# Designing a minibinder against ribosomal protein uS19

An exposed β-strand poses a double chemical problem. Its backbone offers hydrogen bonds only to a partner that lies in register, while its side chains mix greasy surfaces that favor burial with charges that resist leaving water. Our site, on small ribosomal subunit protein uS19 from Macrococcus, is built around such a strand. All structures here are computed, so every effect on binding is a prediction rather than a measurement.

Target sequence: MLEMPICATDMCIYQSPEVEGKTQIYSFCGEVRIIDERAEKLLDQTLIFFGSNIKTRRQSAKVLTRHMHHLPIIIEPSIEWMYYPIHQSKTHFQLFIQHQMIYHFEGKKDQTRIFFINNMELVVPQNINFIHKQHQKALLLADLQSKIIKRQLHLSNYR

Starting 65-residue binder: MSKIEKLLEKLLELFKKGKLDIFMVRRSPDSGKVVQVIVVGKDDDEPDELYKELLEAIEEEKKEE

Co-folded model of the target and the binder:
Amino acid sequence: MLEMPICATDMCIYQSPEVEGKTQIYSFCGEVRIIDERAEKLLDQTLIFFGSNIKTRRQSAKVLTRHMHHLPIIIEPSIEWMYYPIHQSKTHFQLFIQHQMIYHFEGKKDQTRIFFINNMELVVPQNINFIHKQHQKALLLADLQSKIIKRQLHLSNYR
Amino acid sequence: MSKIEKLLEKLLELFKKGKLDIFMVRRSPDSGKVVQVIVVGKDDDEPDELYKELLEAIEEEKKEE
Repeated sequence: MLEMPICATDMCIYQSPEVEGKTQIYSFCGEVRIIDERAEKLLDQTLIFFGSNIKTRRQSAKVLTRHMHHLPIIIEPSIEWMYYPIHQSKTHFQLFIQHQMIYHFEGKKDQTRIFFINNMELVVPQNINFIHKQHQKALLLADLQSKIIKRQLHLSNYR
Repeated sequence: MSKIEKLLEKLLELFKKGKLDIFMVRRSPDSGKVVQVIVVGKDDDEPDELYKELLEAIEEEKKEE
């Protein structure tokens, strides 16, 4: 039976360096899954269940937010299910986090502590300003997408 | 400072040296005590040994409660 590799309760998606190519997925309940596949492929495979793919989601994010790089990836906008990257081009691993699972950031120029709503603290080597920027892109995208959907829903109810 | 917190401080030092990619700590909402640690992207034996000590200390604390 075909199953989605990523679900809405997954908070963090880590891909090891390119040579290993394995992805570790961290769920809200503290469960860890290891999958022998690239993180973006797993995101793409999950998006198939929603009639989409990463390329389309990135193009939509680009159009809506006017941002060009390190774009958030919406899985299903009706439940605000999306991931955004916090790794940079020089970072030897990939790391995606789900915006709605985070309530706080603390950090310095060389490290950030990310606080999840399940009392998980994630420590990453990225500076806090970059992470705030990425988080704000995700919040902007969620807001813009929500407004588009609500407008179309409102219009459809007046038929 | 508890044994677990001392071990976490050592883990942070290894993290700052680039010996691991990221780590995660989960705490009990009721007690604030560490109930889970996850270390990711370990490059050598030193972080691996420290991680094992952390897991053992966490398990010992759970049994005492």

The binder's first strand pairs with the target through backbone hydrogen bonds: binder F23 to target V123, binder V25 to target E121, and binder R27 to target N119. Its first helix and second strand add side-chain contacts. In each round, a script mutates the best design so far.

## Round 1: L12E/V40E

Binder L12, in the first helix, grazes target Q111, while V40, in the second strand, rests on target Y14. Benchmarked against the starting design, L12E/V40E ranks far lower for predicted binding. E12 forms a salt bridge with target R113 and E40 hydrogen-bonds to target Q24, but binder D21 loses target H92 and F93. The new polar contacts may not repay that loss.

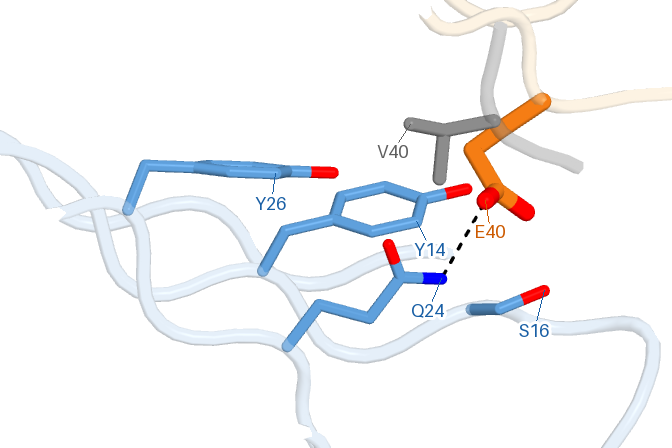
V40E near target Y14, Q24 and Y26, with the old side chain gray, the new one orange and target residues blue. Each close-up shows one of several predicted models, with close polar atoms joined by dashes; some don't hold up in repeat predictions, and the text doesn't count them.

## Round 2: F15Y/R27H

The binder's helical F15 covers target V123, V124 and P125, and R27 forms a salt bridge with target E121. The predicted effect of F15Y/R27H on binding is strongly negative. No reliable bound arrangement emerges, so explanations are tentative: tyrosine brings a hydroxyl to a greasy patch, and histidine is short and usually uncharged.

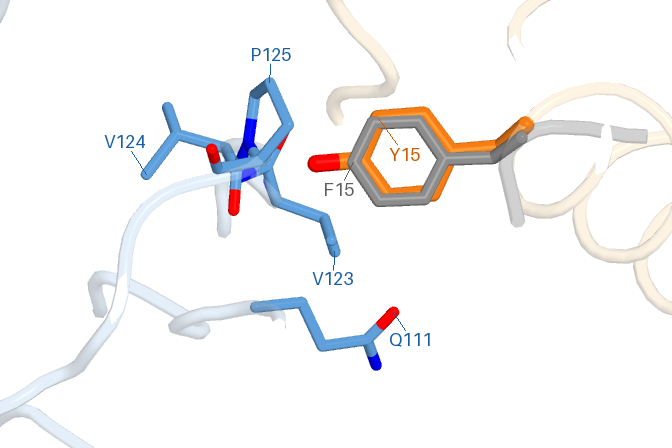
F15Y beside target Q111, V123, V124 and P125.

## Round 3: R27G/I38L

Binder R27 again starts paired with target N119 and E121, while I38, in the second strand, leans on target Y26. Carrying R27G/I38L, the binder is expected to attach much less firmly. Its placement is too uncertain to read contacts from. Glycine removes the charge and may loosen the strand, but leucine could also contribute.

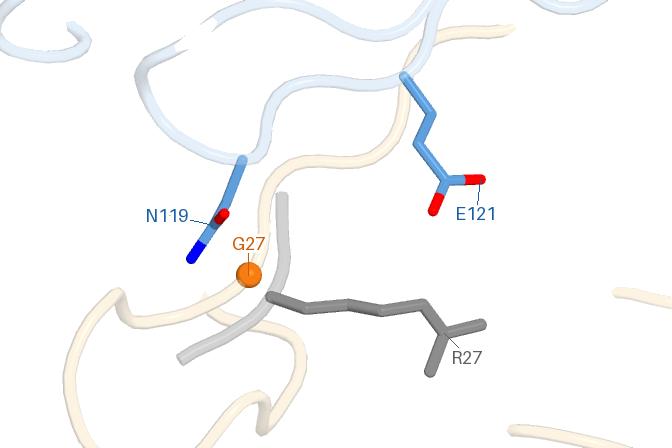
R27G beside target N119 and E121.

## Round 4: F23I/V40E

Binder F23 meets target V123 through both backbone and side chain, and V40 touches target Y14. With F23I/V40E, predicted binding comes out much weaker than for the best design so far. I23 keeps only the backbone bond, E40 reaches target Q24, and binder D21 loses its hydrogen bonds to target Y14 and H92. As in round 1, V40E coincides with a disturbed D21, a possible source of the cost.

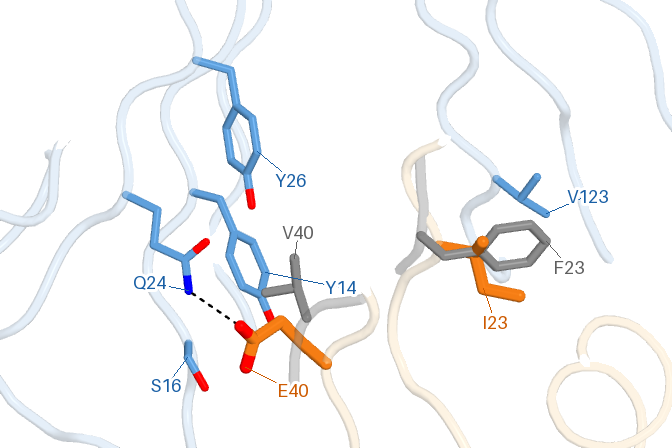
F23I and V40E with target Y14, Q24, Y26 and V123.

## Round 5: I22V/I38R

Binder I22, on the pairing strand, nestles among target Y14, F93, L95, L122 and V124, and I38 contacts target Y26. In the I22V/I38R mutant, modelled binding is greatly diminished. V22 retains only target Y14, while R38 lies against target Y26 and V32 and hydrogen-bonds to Q24. Valine is just one carbon smaller, but that may leave the hydrophobic pocket underfilled.

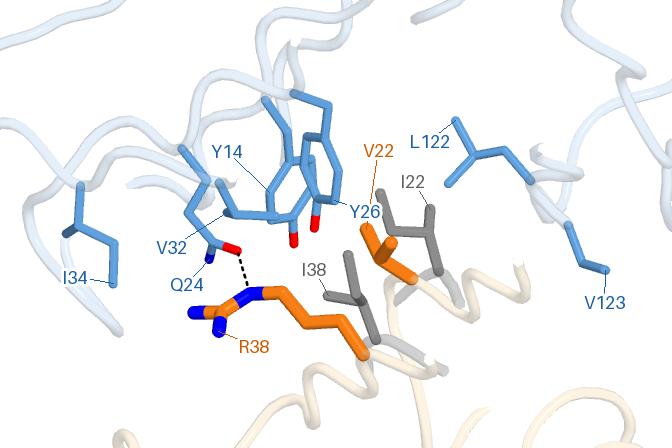
I22V and I38R among target Y14, Q24, Y26, V32 and L122.

## Round 6: F15V/D21S/I22T

Binder F15 and I22 supply hydrophobic contacts, while D21, on the pairing strand, hydrogen-bonds to target Y14 and H92 and touches F93. With F15V/D21S/I22T in place, predicted binding falls steeply. V15 keeps only target P125, S21 keeps only Y14, and T22 trades its pocket contacts for a hydrogen bond to the target's V123 backbone. Shrinking all these side chains probably sacrifices too much buried surface.

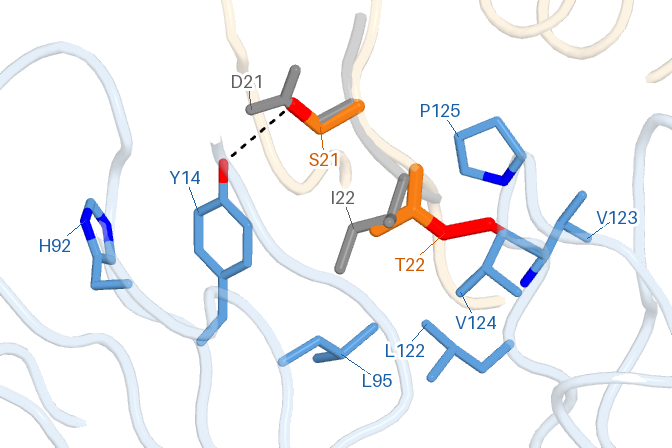
I22T and D21S near target Y14, H92, L95, L122 and V123.

## Round 7: L12V/R27N

Binder L12 skims target Q111, and R27 balances the charge of target E121. Against the best design so far, L12V/R27N ranks far lower for computed binding. V12 makes no lasting contact, and N27 keeps the backbone bond to target N119 without the salt bridge. Since L12 touches so little, the missing charge is the likelier explanation.

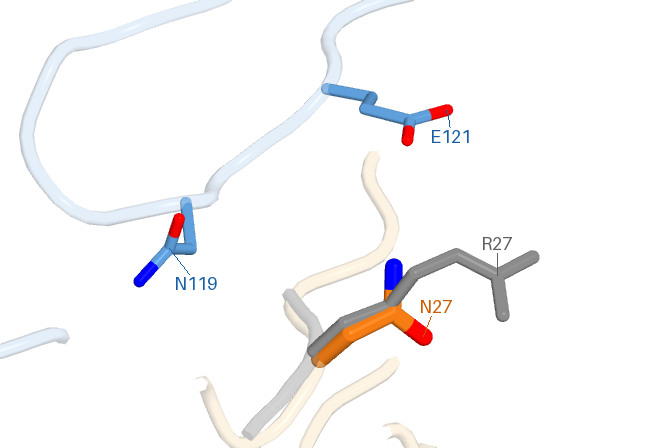
R27N next to target N119 and E121.

## Round 8: L12Q/K16R/D21Q

The binder's helical L12 and K16 both brush target Q111, while D21 engages target Y14, H92 and F93. The effect of L12Q/K16R/D21Q on modelled binding is sharply negative. Q12 and R16 remain peripheral. Q21 keeps a hydrogen bond to target Y14 but meets P17 instead of H92 and F93, and binder I22 loses target F93 and L95. The longer residue at 21 may unsettle its neighbor.

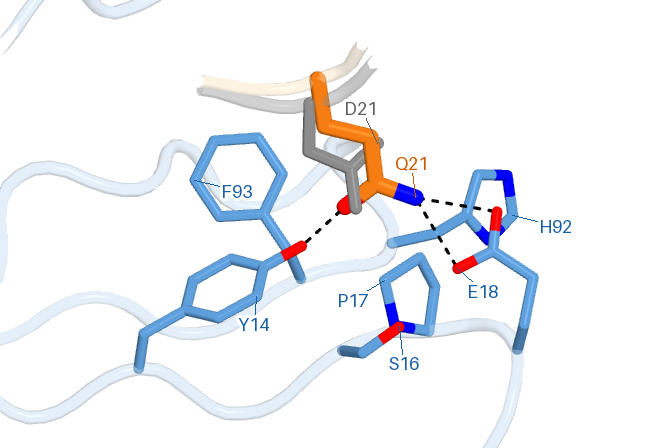
D21Q with target Y14, P17, H92 and F93.

## Round 9: I22T/F23Y/R26K

Along the binder's pairing strand, I22 fills the pocket, F23 lies over target V123 and R26 against target M120. The I22T/F23Y/R26K binder is predicted to hold far less firmly. Y23 and K26 preserve their predecessors' contacts, whereas T22 keeps only target F93 and L122. Suspicion falls on the small, polar threonine in greasy surroundings.

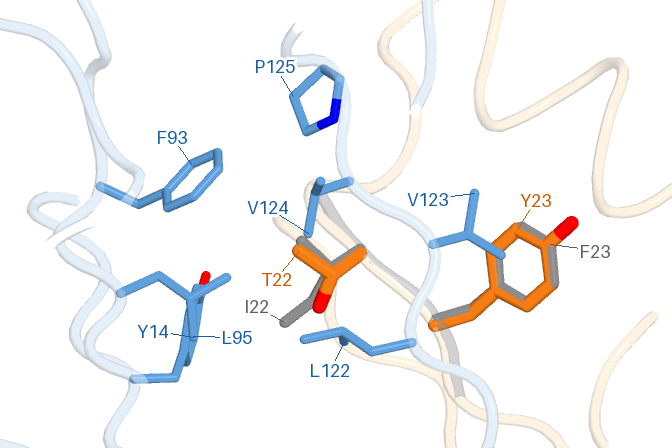
I22T and F23Y near target F93, L95, L122 and V123.

## Round 10: D21E/R26L/I38V

Binder D21 bonds to target Y14 and H92, R26 touches target M120, and I38 touches target Y26. With D21E/R26L/I38V, computed binding comes out far weaker. The model cannot place this binder dependably, so contacts offer no explanation. Glutamate preserves aspartate's charge but not its reach, which is one possibility among the three changes.

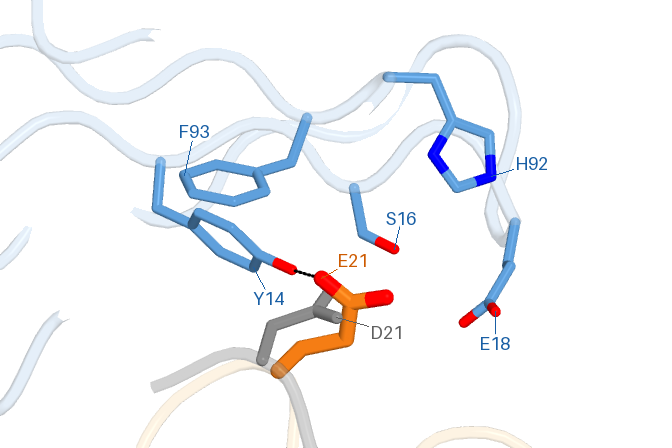
D21E near target Y14, H92 and F93.

## Round 11: R26G/R27S

These neighboring binder arginines contact target M120 and E121, respectively. In the R26G/R27S mutant, predicted binding is severely diminished. G26 only skims target N119 and M120, and S27 keeps the backbone bond to N119 but has no salt bridge. Backbone pairing apparently needs side-chain support at this end of the strand.

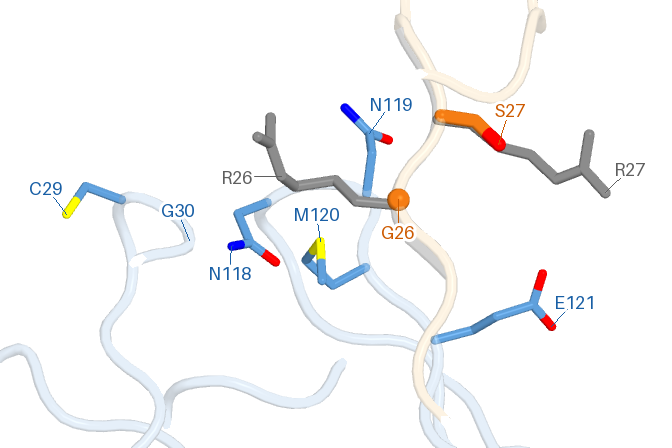
R26G and R27S alongside target N119, M120 and E121.

## Round 12: L12E/V25I

Binder L12 has only glancing contact with target Q111, and V25 pairs with the backbone of target E121. With L12E/V25I in place, predicted binding rises, and this becomes the best design so far. E12 hydrogen-bonds to target Q111, which binder F15 now also touches, and I25 keeps the backbone bond. Binder I22 loses target Y14, and Q36 its bond to target G30.

Glutamate plausibly suits this polar edge, while isoleucine adds bulk and still favors a strand. L12E also appears in round 1, with the opposite outcome, so neither mutation can claim the gain alone.

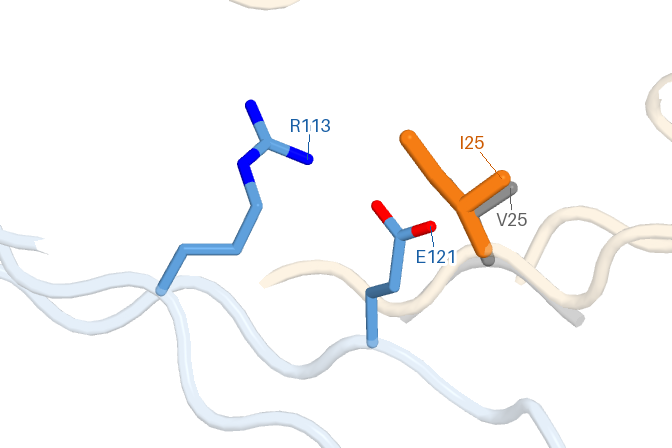
V25I near target R113 and E121.

## Round 13: F15M/K16A/K42P

Binder F15 now spans target Q111, V123, V124 and P125. K16 grazes Q111, and K42, in a binder loop, has no persistent partner. Benchmarked against the round 12 design, F15M/K16A/K42P ranks higher for predicted binding and is carried forward with L12E/V25I.

M15 covers the same patch, A16 still grazes Q111, and P42 lightly meets target E18. Binder E12 gains a salt bridge to target K108 and a backbone hydrogen bond with Q111, although binder R27 approaches the like-charged target R113. Flexible methionine may let the helix settle closer, and removing lysines may suit a site bearing positive charges.

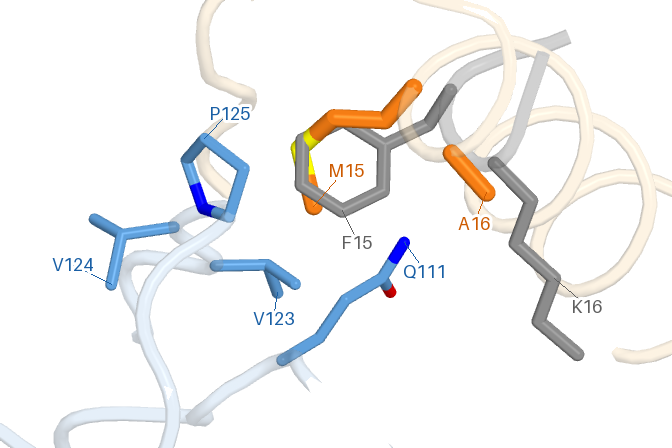
F15M and K16A with target Q111, V123, V124 and P125.

## Round 14: E12Q/I22L

Binder E12 has salt bridges to target K108 and R113, and I22 has its original pocket contacts, including target Y14. The predicted effect of E12Q/I22L is roughly neutral, so the round 13 design stays. Q12 loses the salt bridges but hydrogen-bonds to target Q111 and touches V123. L22 retains target Y14, L95 and L122. Keeping hydrophobic bulk at 22 and polarity at 12 may suffice, though opposing effects could also cancel.

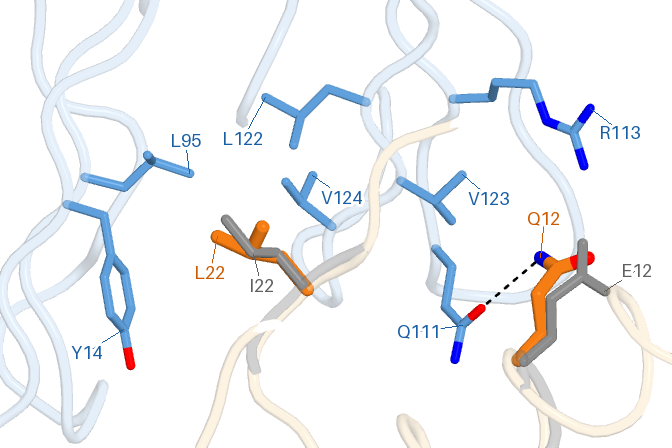
I22L and E12Q with target Y14, L95, Q111, R113 and L122.

## Round 15: D21I/M24I

Binder D21 hydrogen-bonds to target Y14 and H92, while M24, mid-strand, lies against target Y26, M120 and L122. Carrying D21I/M24I, the binder is expected to attach less firmly. I21 touches only target Y14, I24 exchanges target M120 for M11, and binder I22 loses target F93. Isoleucine cannot replace aspartate's side-chain hydrogen bonds, a likely part of the cost.

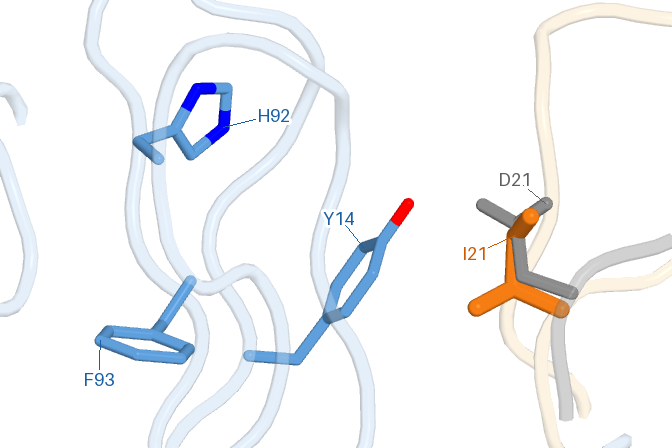
D21I beside target Y14, H92 and F93.

## Round 16: F23I/V37I/V40E

Binder F23 sits on target V123 and V40 on target Y14, while V37, in the second strand, makes no regular target contact. With F23I/V37I/V40E, modelled binding comes out weaker than for the best design so far. I23 keeps its hold on V123, E40 adds a hydrogen bond to target Q24, and I37 stays off the interface. Binder I22 trades target F93 and V124 for Y26. These shifts do not clearly identify a cause.

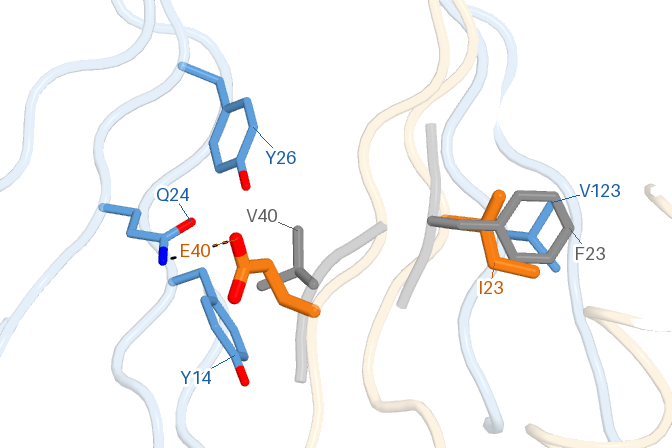
F23I and V40E near target Y14, Q24, Y26 and V123.

## Round 17: F23I/R26K/V40E

The same changes at binder F23 and V40 now accompany one at R26, which rests on target M120. In the F23I/R26K/V40E mutant, predicted binding is about preserved, and the best design so far stands. K26 still touches M120, while binder I22, I23 and E40 behave as in round 16. Lysine's long aliphatic stem probably substitutes for arginine's.

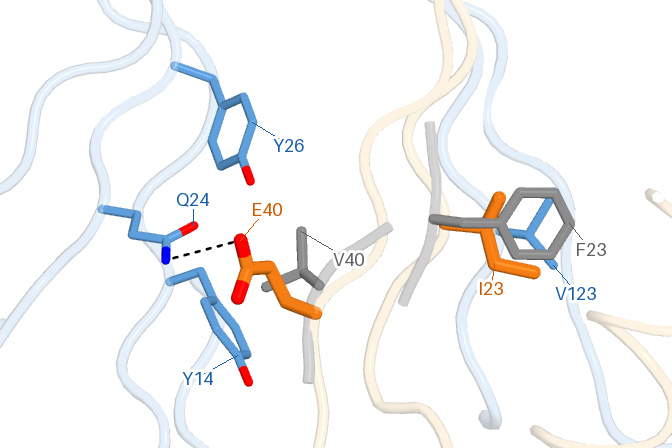
F23I and V40E among target Y14, Q24, Y26 and V123.

## Round 18: F23I/V40E

Binder F23, on target V123, and V40, on target Y14, now change without a third mutation. With F23I/V40E in place, predicted binding stays about level, and the pair is not adopted. Contacts resemble those of rounds 16 and 17.

This comparison suggests that R26K is tolerated and that V37I causes the drop in round 16, perhaps by straining the binder's own fold. Background matters too: unlike in round 4, where this pair is costly, binder D21 keeps its hydrogen bonds and I23 its side-chain contact.

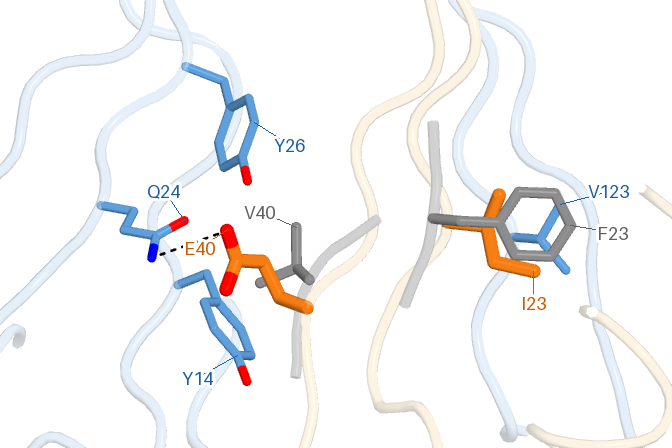
F23I and V40E shown with target Y14, Q24, Y26 and V123.

## Round 19: M15F/R26V/I38F

Binder M15 covers target Q111 and V123 through P125, R26 meets target M120, and I38 meets target Y26. Against the best design so far, M15F/R26V/I38F ranks far lower for predicted binding. Each replacement keeps those partners, and F38 adds target V32. However, binder E12 loses its salt bridge to target K108 and backbone bond with Q111, the contacts gained in round 13. This fits methionine helping to seat the helix, although R26V or I38F could also explain the drop.

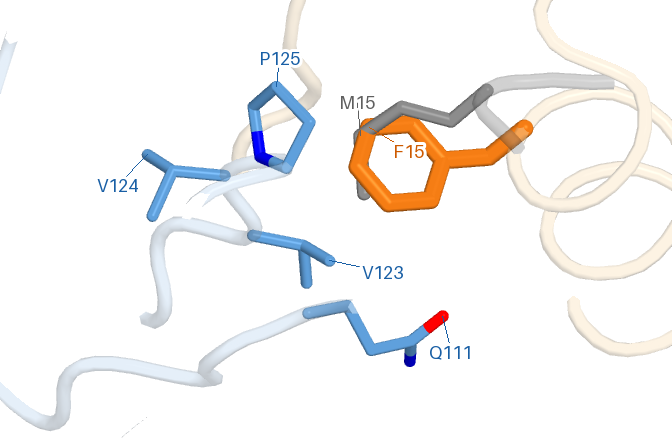
M15F beside target Q111, V123, V124 and P125.

## What this target wants from a binder

The overall best is the round 13 design, carrying L12E/F15M/K16A/V25I/K42P. Its predicted binding is far better than the starting design's, and its interface is modelled with confidence.

Final sequence: MSKIEKLLEKLEELMAKGKLDIFMIRRSPDSGKVVQVIVVGPDDDEPDELYKELLEAIEEEKKEE

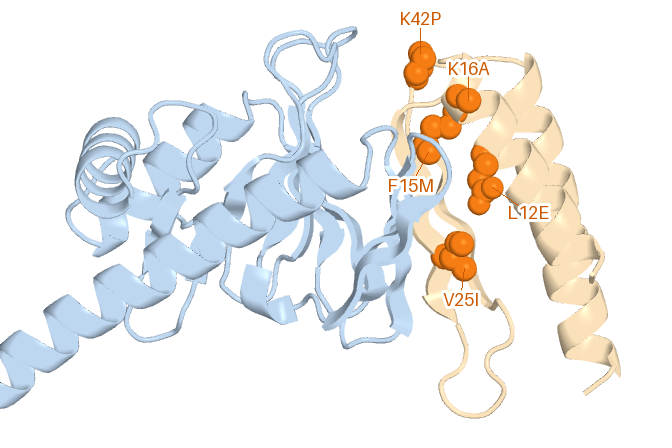
The final complex, with the target pale blue, the binder pale orange and side chains that differ from the start as orange spheres.

The predictions favor a binder strand whose positions 23, 25 and 27 pair with the backbone of target V123, E121 and N119. Along that strand, they favor aspartate at 21 for target Y14 and H92, isoleucine or perhaps leucine at 22 for the hydrophobic pocket, and methionine at 24 against target Y26, M120 and L122. Binder position 26 suits a long arginine or lysine beside target M120, and 27 suits arginine opposite target E121.

On the binder's helix, the models favor glutamate or possibly glutamine at 12, near target K108, Q111 and R113, and methionine at 15 over target V123 through P125. On its second strand, I38 and V40 cover target Y26 and Y14.

The predictions argue against small or polar residues at binder position 22, replacing D21, removing the charge at 27 and enlarging V37. Because mutations arrive in groups, most of these preferences remain inferences. Throughout, a new hydrogen bond or salt bridge is no guarantee of better predicted binding, especially when established contacts loosen elsewhere.